Side-chain substitutions in a minibinder against a ferritin-like diiron protein

The target is a ferritin-like diiron domain-containing protein from Chloroflexota.

Target sequence: MKALSKEQILEALNDDLIAELSAVEIYRAHADAITEDAIVQGVRAILSVEEDHAEELTRRIEDLGSEPAQPGGTATVVGRAAGATSGRSSTIEMLSLELAEEQQAIKDYSAQIAEIMEDNETITLLEKHLLDEMEHARWLKGQILALKKRE

Starting minibinder sequence: SPRRARREEHQELLAEAISKLQEMAADEIALGAKDPEDLSYIYSELDKLLLALEARRILGPIRDAIEEIERQ

Structure prediction before any mutation:
Amino acid sequence: MKALSKEQILEALNDDLIAELSAVEIYRAHADAITEDAIVQGVRAILSVEEDHAEELTRRIEDLGSEPAQPGGTATVVGRAAGATSGRSSTIEMLSLELAEEQQAIKDYSAQIAEIMEDNETITLLEKHLLDEMEHARWLKGQILALKKRE
Amino acid sequence: SPRRARREEHQELLAEAISKLQEMAADEIALGAKDPEDLSYIYSELDKLLLALEARRILGPIRDAIEEIERQ
């Protein structure tokens, strides 16, 4: 089994950070657009976790001696545009976009965890993030199904 | 030892993620597997994480022993 190099680990962490920065903006837009109070509370809780993920990834990249993707960059702009566009859709459609993004995050974190052998601090970080994304995906799926039953 | 404790922590976190995917698969099955792409996706991620856990359980102690030899 061939371990990823430090440069490959940094590339993966920056890709994760880019995804988290985009997700933060999408969740922020959806929290502003969704009118169902209990759903908004859950979306805001997820938003807070995703903000923590972005901060933790930033810190790890810096600790490894590299420059993290900056807030306000391309990921933030793309995320804001996606959030504004999807925020005009139904609650089910907004949550479905969020679920797809969480499923992609689970896929990406899982692949990285399988490929990193020598950096236990990074592996632990990614595993904790993966567990959070799984909690988010499960909650989102449950909300989507509950809303569909009411239709 | 600290090294062994860290390895056990990683394996526990990975086992927890596997357990959570198993719960998510059970949820899909209980709903009649109406979203077959979601179920297929969950099994794909389960396969990936199970292989990673097995590799760490087998290779971790070997890698620790090699690193100890290299330090001497």
């Amino acid at each position: 089994m061939k371990a990823l190099s430090k440069e490959q680990i940094l590339e993966a962490l920056n890709d994760d950070l880019i995804a988290e920065l985009s997700a933060v903006e999408i969740y922020r837009a959806h929290a502003d657009a969704i009118t169902e109070d209990a759903i908004v509370q859950g979306v805001r809780a997820i938003l807070s976790v995703e903000e923590d993920h972005a901060e933790e990834l930033t810190r790890r990249i810096e600790d490894l001696g590299s420059e993290p993707a900056q807030p306000g960059g391309t990921a933030t702009v793309v995320g804001r545009a996606a959030g504004a566009t999807s925020g005009r859709s139904s609650t089910i459609e907004m949550l479905s976009l969020e679920l797809a993004e969480e499923q992609q995050a689970i896929k990406d974190y899982s692949a990285q965890i399988a490929e990193i052998m020598e950096d236990n601090e990074t592996i632990t970080l990614l595993e904790k993030h993966l567990l959070d994304e799984m909690e988010h995906a499960r909650w989102l799926k449950g909300q989507i199904l509950a809303l569909k039953k009411r239709e | 030892s600290p090294r062994r404790a860290r390895r056990e922590e990683h394996q526990e976190l990975l086992a927890e993620a596997i357990s959570k995917l198993q719960e998510m698969a059970a949820d899909e099955i209980a709903l009649g597997a109406k979203d077959p792409e979601d179920l297929s996706y969950i099994y794909s991620e389960l396969d990936k994480l199970l292989l990673a856990l097995e590799a760490r359980r087998i290779l971790g102690p070997i890698r620790d022993a090699i690193e100890e030899i290299e330090r001497q």

All structures and binding effects here are computed rather than measured, so they may be mistaken.

The first step substitutes E to W at position 45, in the binder's second helix, where the glutamate lies against target K107 and hydrogen bonds to target S110. Predicted binding is essentially unchanged. The tryptophan spreads over target Q103, I106 and K107, but the bond to S110 disappears, as do the links from binder D35 to target K141 and from binder D38 to target Q103. Added packing and lost polar contacts may roughly cancel. The starting sequence remains the working design, the one against which each new variant is judged.

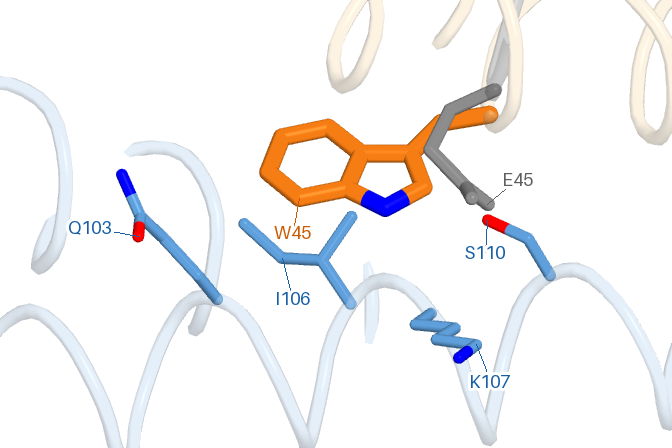
E to W at position 45, with the old side chain in gray, the new one in orange, and target Q103, I106, K107 and S110 in blue. Throughout, dashed lines are the polar contacts of just the one model drawn; the discussion ignores those that don't recur across predictions.

In the first helix, binder D27 forms a salt bridge with target R138. Substituting D to H at position 27 makes the modelled interaction much weaker, and the aspartate stays. The variant cannot be placed reliably on the target, so its contacts are unknown. Histidine carries no negative charge and is probably a poor partner for the arginine.

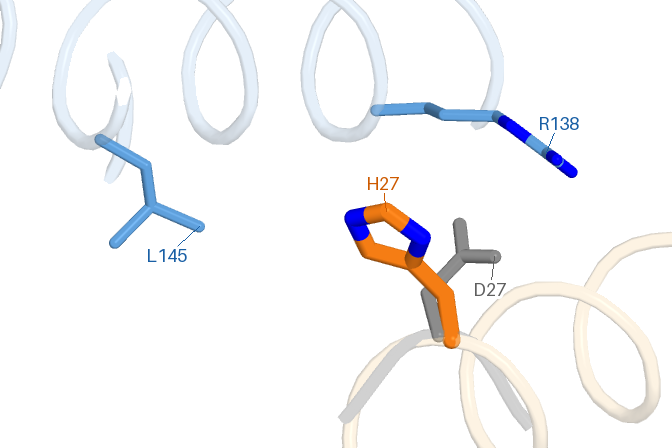
D to H at position 27, shown with target R138 and L145.

The next step is L to E at position 13, where the first-helix leucine nestles among target T124, E127 and K128. Computed binding goes down. No dependable structure emerges, but a plausible reason is that leucine covers the carbon-rich parts of these polar side chains, whereas glutamate would bring a partly buried negative charge close to target E127.

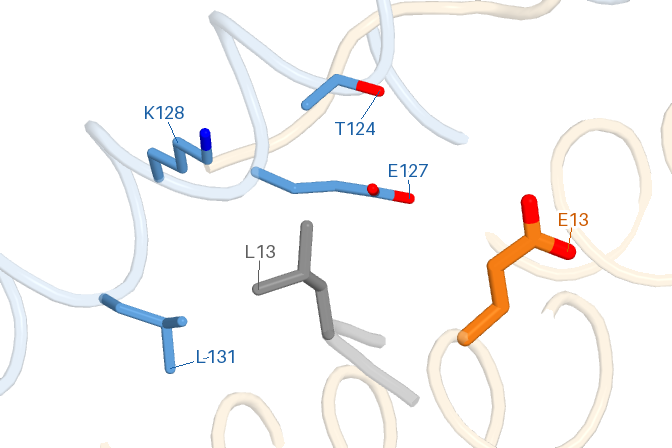
L to E at position 13, laid onto the earlier design's pose, with target T124, E127, K128 and L131.

L to F at position 13 replaces the same leucine, against the same target residues, with an aromatic ring. Predicted binding is reduced, and the ring's placement is uncertain. Since both a charged and a larger nonpolar replacement lose ground, the site seems to select for shape as well as hydrophobicity. The working design keeps L13.

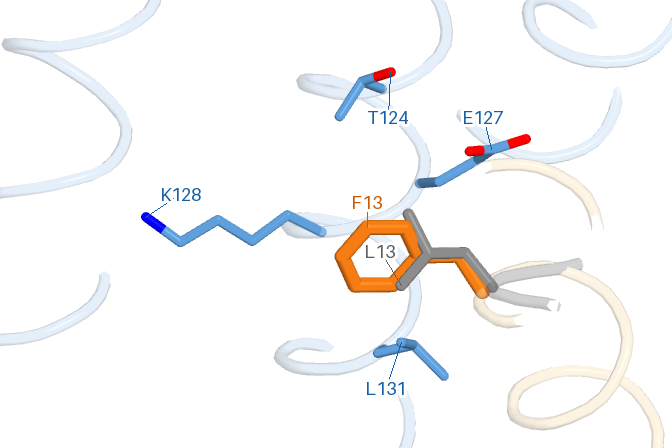
L to F at position 13, beside target T124, E127, K128 and L131.

Farther along the first helix, binder M24 rests on target M134 and R138. With M to F at position 24, the modelled interaction gets weaker, so the methionine is retained. The prediction offers no trustworthy contacts for this variant. A flexible methionine may settle between two long target side chains in a way that a rigid ring cannot.

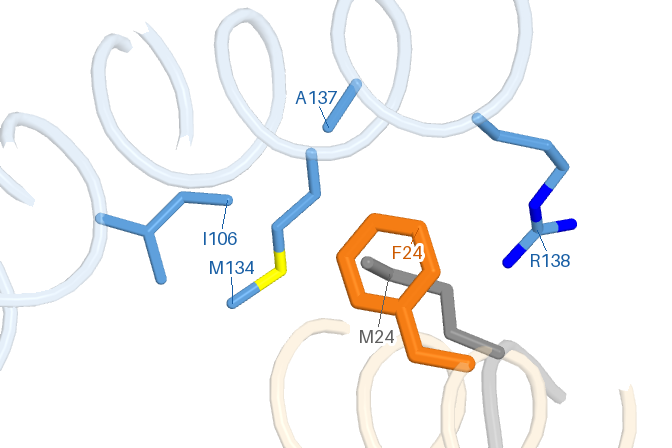
M to F at position 24, with target I106, M134, A137 and R138.

K to E at position 20 reverses the charge of a first-helix lysine that touches target M134 and forms a salt bridge with target E135. Computed binding drops, and the substitution is set aside. Although the bound arrangement is unresolved, the likely cost is that an attraction to target E135 becomes a repulsion.

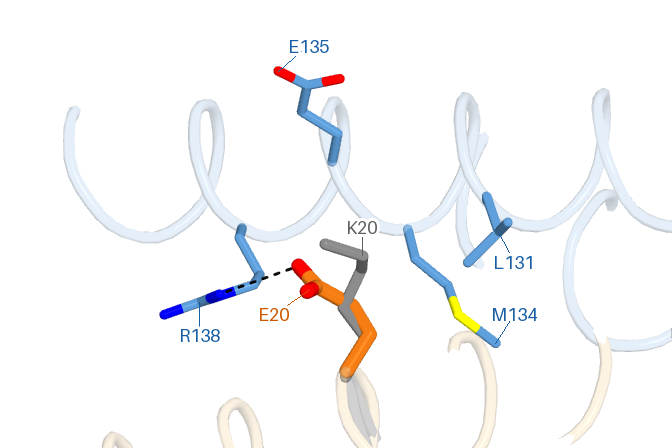
K to E at position 20, near target L131, M134, E135 and R138.

In the second helix, binder K48 lies across target S110 and A111, and this step substitutes K to S at position 48. Predicted binding is reduced, so the lysine stays. With no firm model of the variant, one can only infer that serine is too short to cover this patch. A lysine can contribute through its hydrocarbon stem even when it forms no salt bridge.

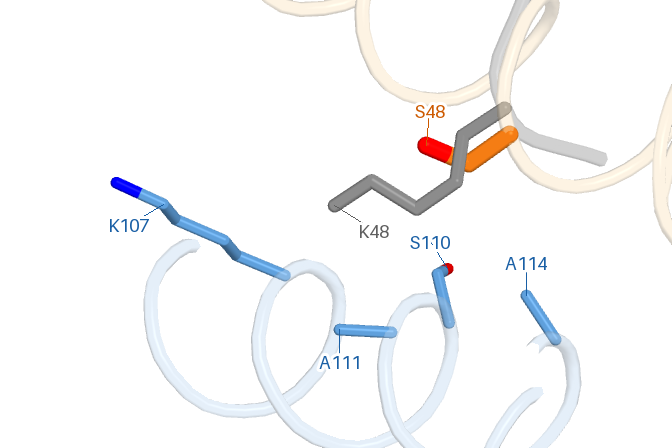
K to S at position 48, with target K107, S110, A111 and A114.

D to R at position 27 returns to the aspartate that pairs with target R138. The modelled interaction weakens, and the working design is left as it is. Where the new arginine would sit is unclear, but it removes an acidic partner and presumably sets one positive charge against another.

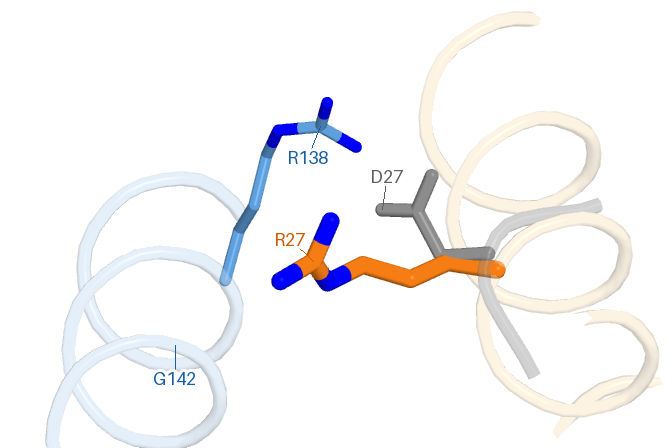
D to R at position 27, shown with target R138 and G142.

Two substitutions now come together, D to F at position 27 and D to A at position 38. Binder D27 pairs with target R138, while D38, in the second helix, hydrogen bonds to target Q103 and forms a salt bridge with target K141. Computed binding goes down, and neither is kept. The complex is too uncertain to inspect. Removing acids that face basic target residues is a reasonable explanation, though the loss cannot be apportioned between the two.

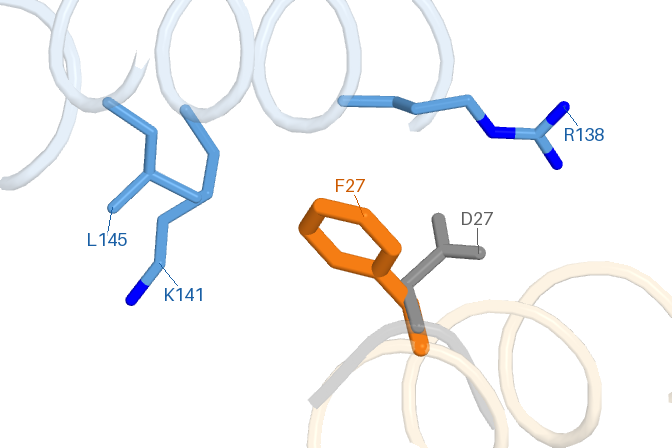
D to F at position 27, with target R138, K141 and L145.

E to K at position 45 puts a positive charge in place of the glutamate that contacts target K107 and S110. Predicted binding is greatly reduced, and the variant, which has no well-defined bound structure, is dropped. Tryptophan removes the same acid without a net penalty, so the damage probably comes from the added positive charge beside target K107.

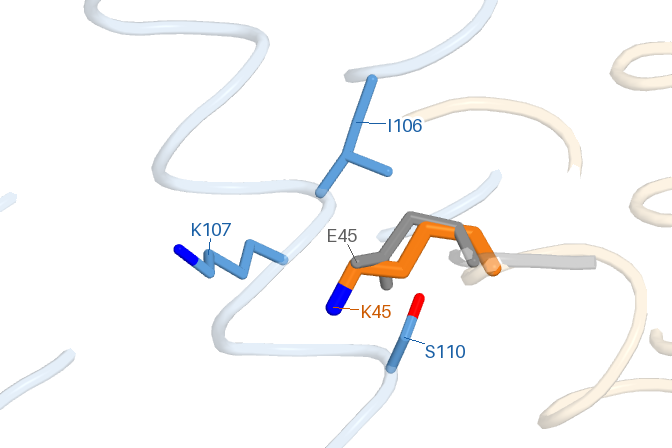
E to K at position 45, beside target I106, K107 and S110.

The neighboring binder residue, S44, has no consistent contact with the target. On substituting S to D at position 44, the modelled interaction gets stronger, and this variant becomes the working design. The aspartate makes no lasting contact in this model either. Elsewhere, binder Y41 gains packing against target K107 and loses its hydrogen bond to the backbone of target Q103, while binder E67 is no longer close to the like charge of target E118. Longer-range attraction between the new acid and target K107 may help, but the contacts do not settle the cause.

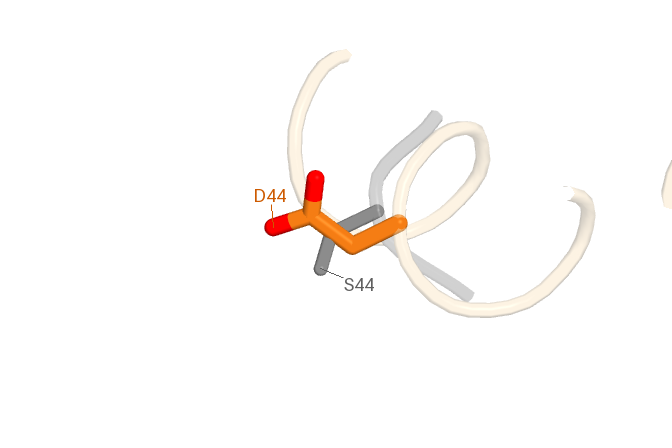
S to D at position 44, with no target residue near enough to be drawn.

With D44 in place, D to S at position 27 exchanges the partner of target R138 for a small, neutral, polar residue. Computed binding falls sharply, and D27 is retained. The variant's contacts cannot be read with confidence. Histidine, arginine and serine differ widely in size, yet each is unfavorable alone, which points to the missing negative charge as the shared cause. Why arginine costs less than the other two remains unexplained.

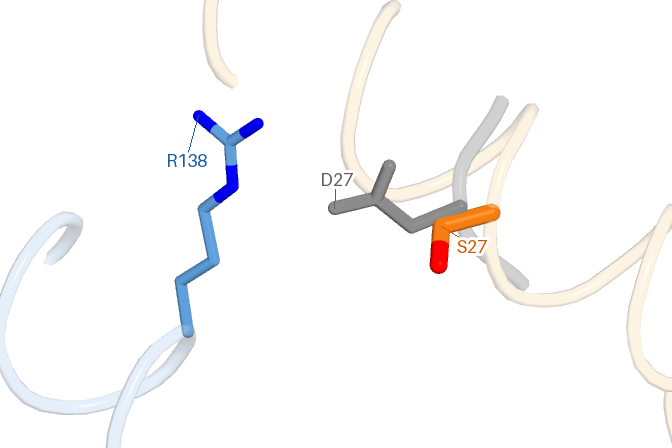
D to S at position 27, shown with target R138.

In the third helix, binder R56 hydrogen bonds to the backbone of target I113 and I116. The substitution here is R to E at position 56. Predicted binding is improved, and E56 joins D44 in the working design. The glutamate itself has no stable target contact, but binder E9 now touches target T124 and forms a salt bridge with target K128. Meanwhile binder D35, D38 and Y41 lose contacts with target K141, Q103 and K107, respectively, and binder E67 is again near target E118. Releasing the arginine may let the binder settle in a way that favors its first helix, though that is an indirect inference.

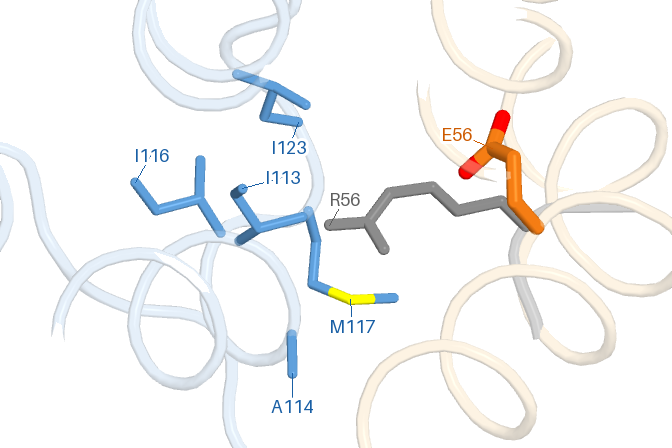
R to E at position 56, with target I113, A114, I116, M117 and I123.

Next comes E to A at position 45, where the glutamate of the working design leans on target K107. The modelled interaction becomes much stronger, and A45 is carried forward. The alanine only grazes target I106 and S110, but binder Y41, one helical turn away, gains packing against target I106 and K107. Binder A17 also shifts from target M134 to L131, and binder E67 leaves the vicinity of target E118. A small, neutral, helix-favoring residue probably lets its neighbors fit more closely. That would agree with the earlier variants here, in which tryptophan adds bulk for no net gain and lysine adds both length and an unwelcome charge.

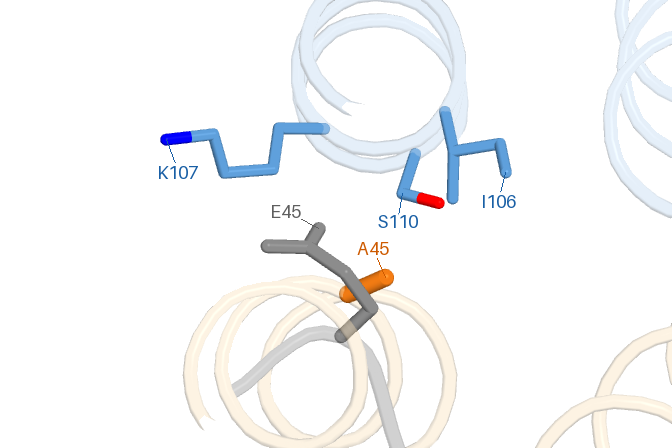
E to A at position 45, near target I106, K107 and S110.

Another step pairs L to K at position 14 with L to P at position 51. Binder L14, in the first helix, only brushes target E127, and L51 sits in a loop without a regular target contact. Computed binding goes up, and both enter the working design. K14 still just skims target E127, P51 gains no contact, and binder A17, K20 and L49 lose packing against target L131, M134 and L130, respectively. These contacts do not account for the gain. Lysine might complement the acidic E127, and proline might stiffen the loop, but neither substitution is tested alone.

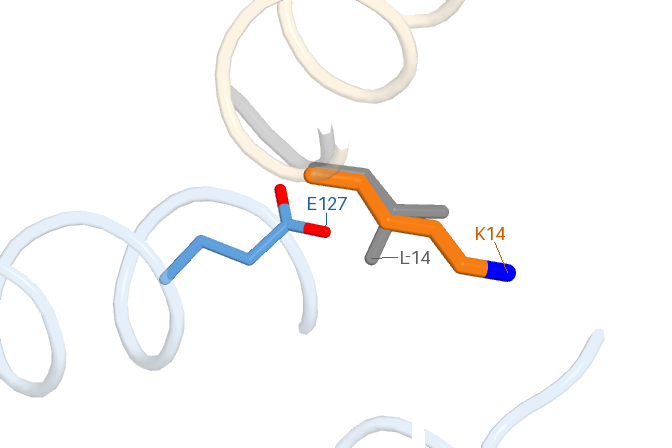
L to K at position 14, shown with target E127.

Binder E23, in the first helix, shares target R138 with D27 as a salt-bridge partner. E to Q at position 23 keeps the side chain's size and removes its charge. Predicted binding stays about the same, so the working design keeps E23. The glutamine holds no persistent target contact, which suggests that this bridge is dispensable while D27 is present. Two salt bridges to the same arginine need not be worth the same.

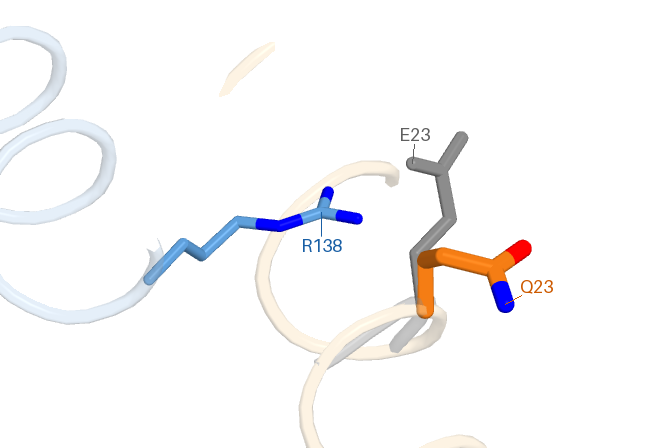
E to Q at position 23, beside target R138.

The best design overall carries L to K at position 14, S to D at position 44, E to A at position 45, L to P at position 51 and R to E at position 56. Its predicted binding is greatly improved over the start, and its interface is modelled with confidence, with binder D44 now lying against target K107.

Final minibinder sequence: SPRRARREEHQELKAEAISKLQEMAADEIALGAKDPEDLSYIYDALDKLLPALEAERILGPIRDAIEEIERQ

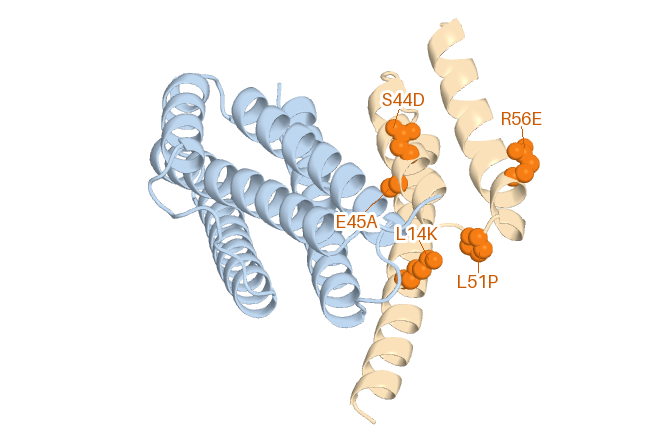
The whole final complex, with the target in pale blue, the binder in pale orange and the side chains that differ from the start as orange spheres.

The predictions favor a binder that meets this helical target surface with its first two helices. On the first, they favor leucine at position 13 against target T124, E127 and K128, and flexible methionine at position 24 against target M134 and R138, with phenylalanine unfavorable at both. They also favor matched charges: lysine at position 20 for target E135 and, above all, aspartate at position 27 for target R138, while the acid at position 23 appears optional. In the final model, binder R6, E9 and H10 add polar links to target E121, K128 and E127, and binder E28 and D38 pair with target K141, although none of these is varied alone.

On the second helix, the predictions favor aspartate at position 44 near target K107, a small alanine at position 45 beside the packing of binder Y41, and a long side chain such as lysine at position 48 over target S110 and A111. Outside the main contacts, they prefer glutamate to arginine at position 56, and favor K14 and P51 as a pair. The changes to avoid, by these predictions, are removing the acid at position 27, placing an acid at position 13 or 20, shortening position 48, and putting a positive charge at position 45.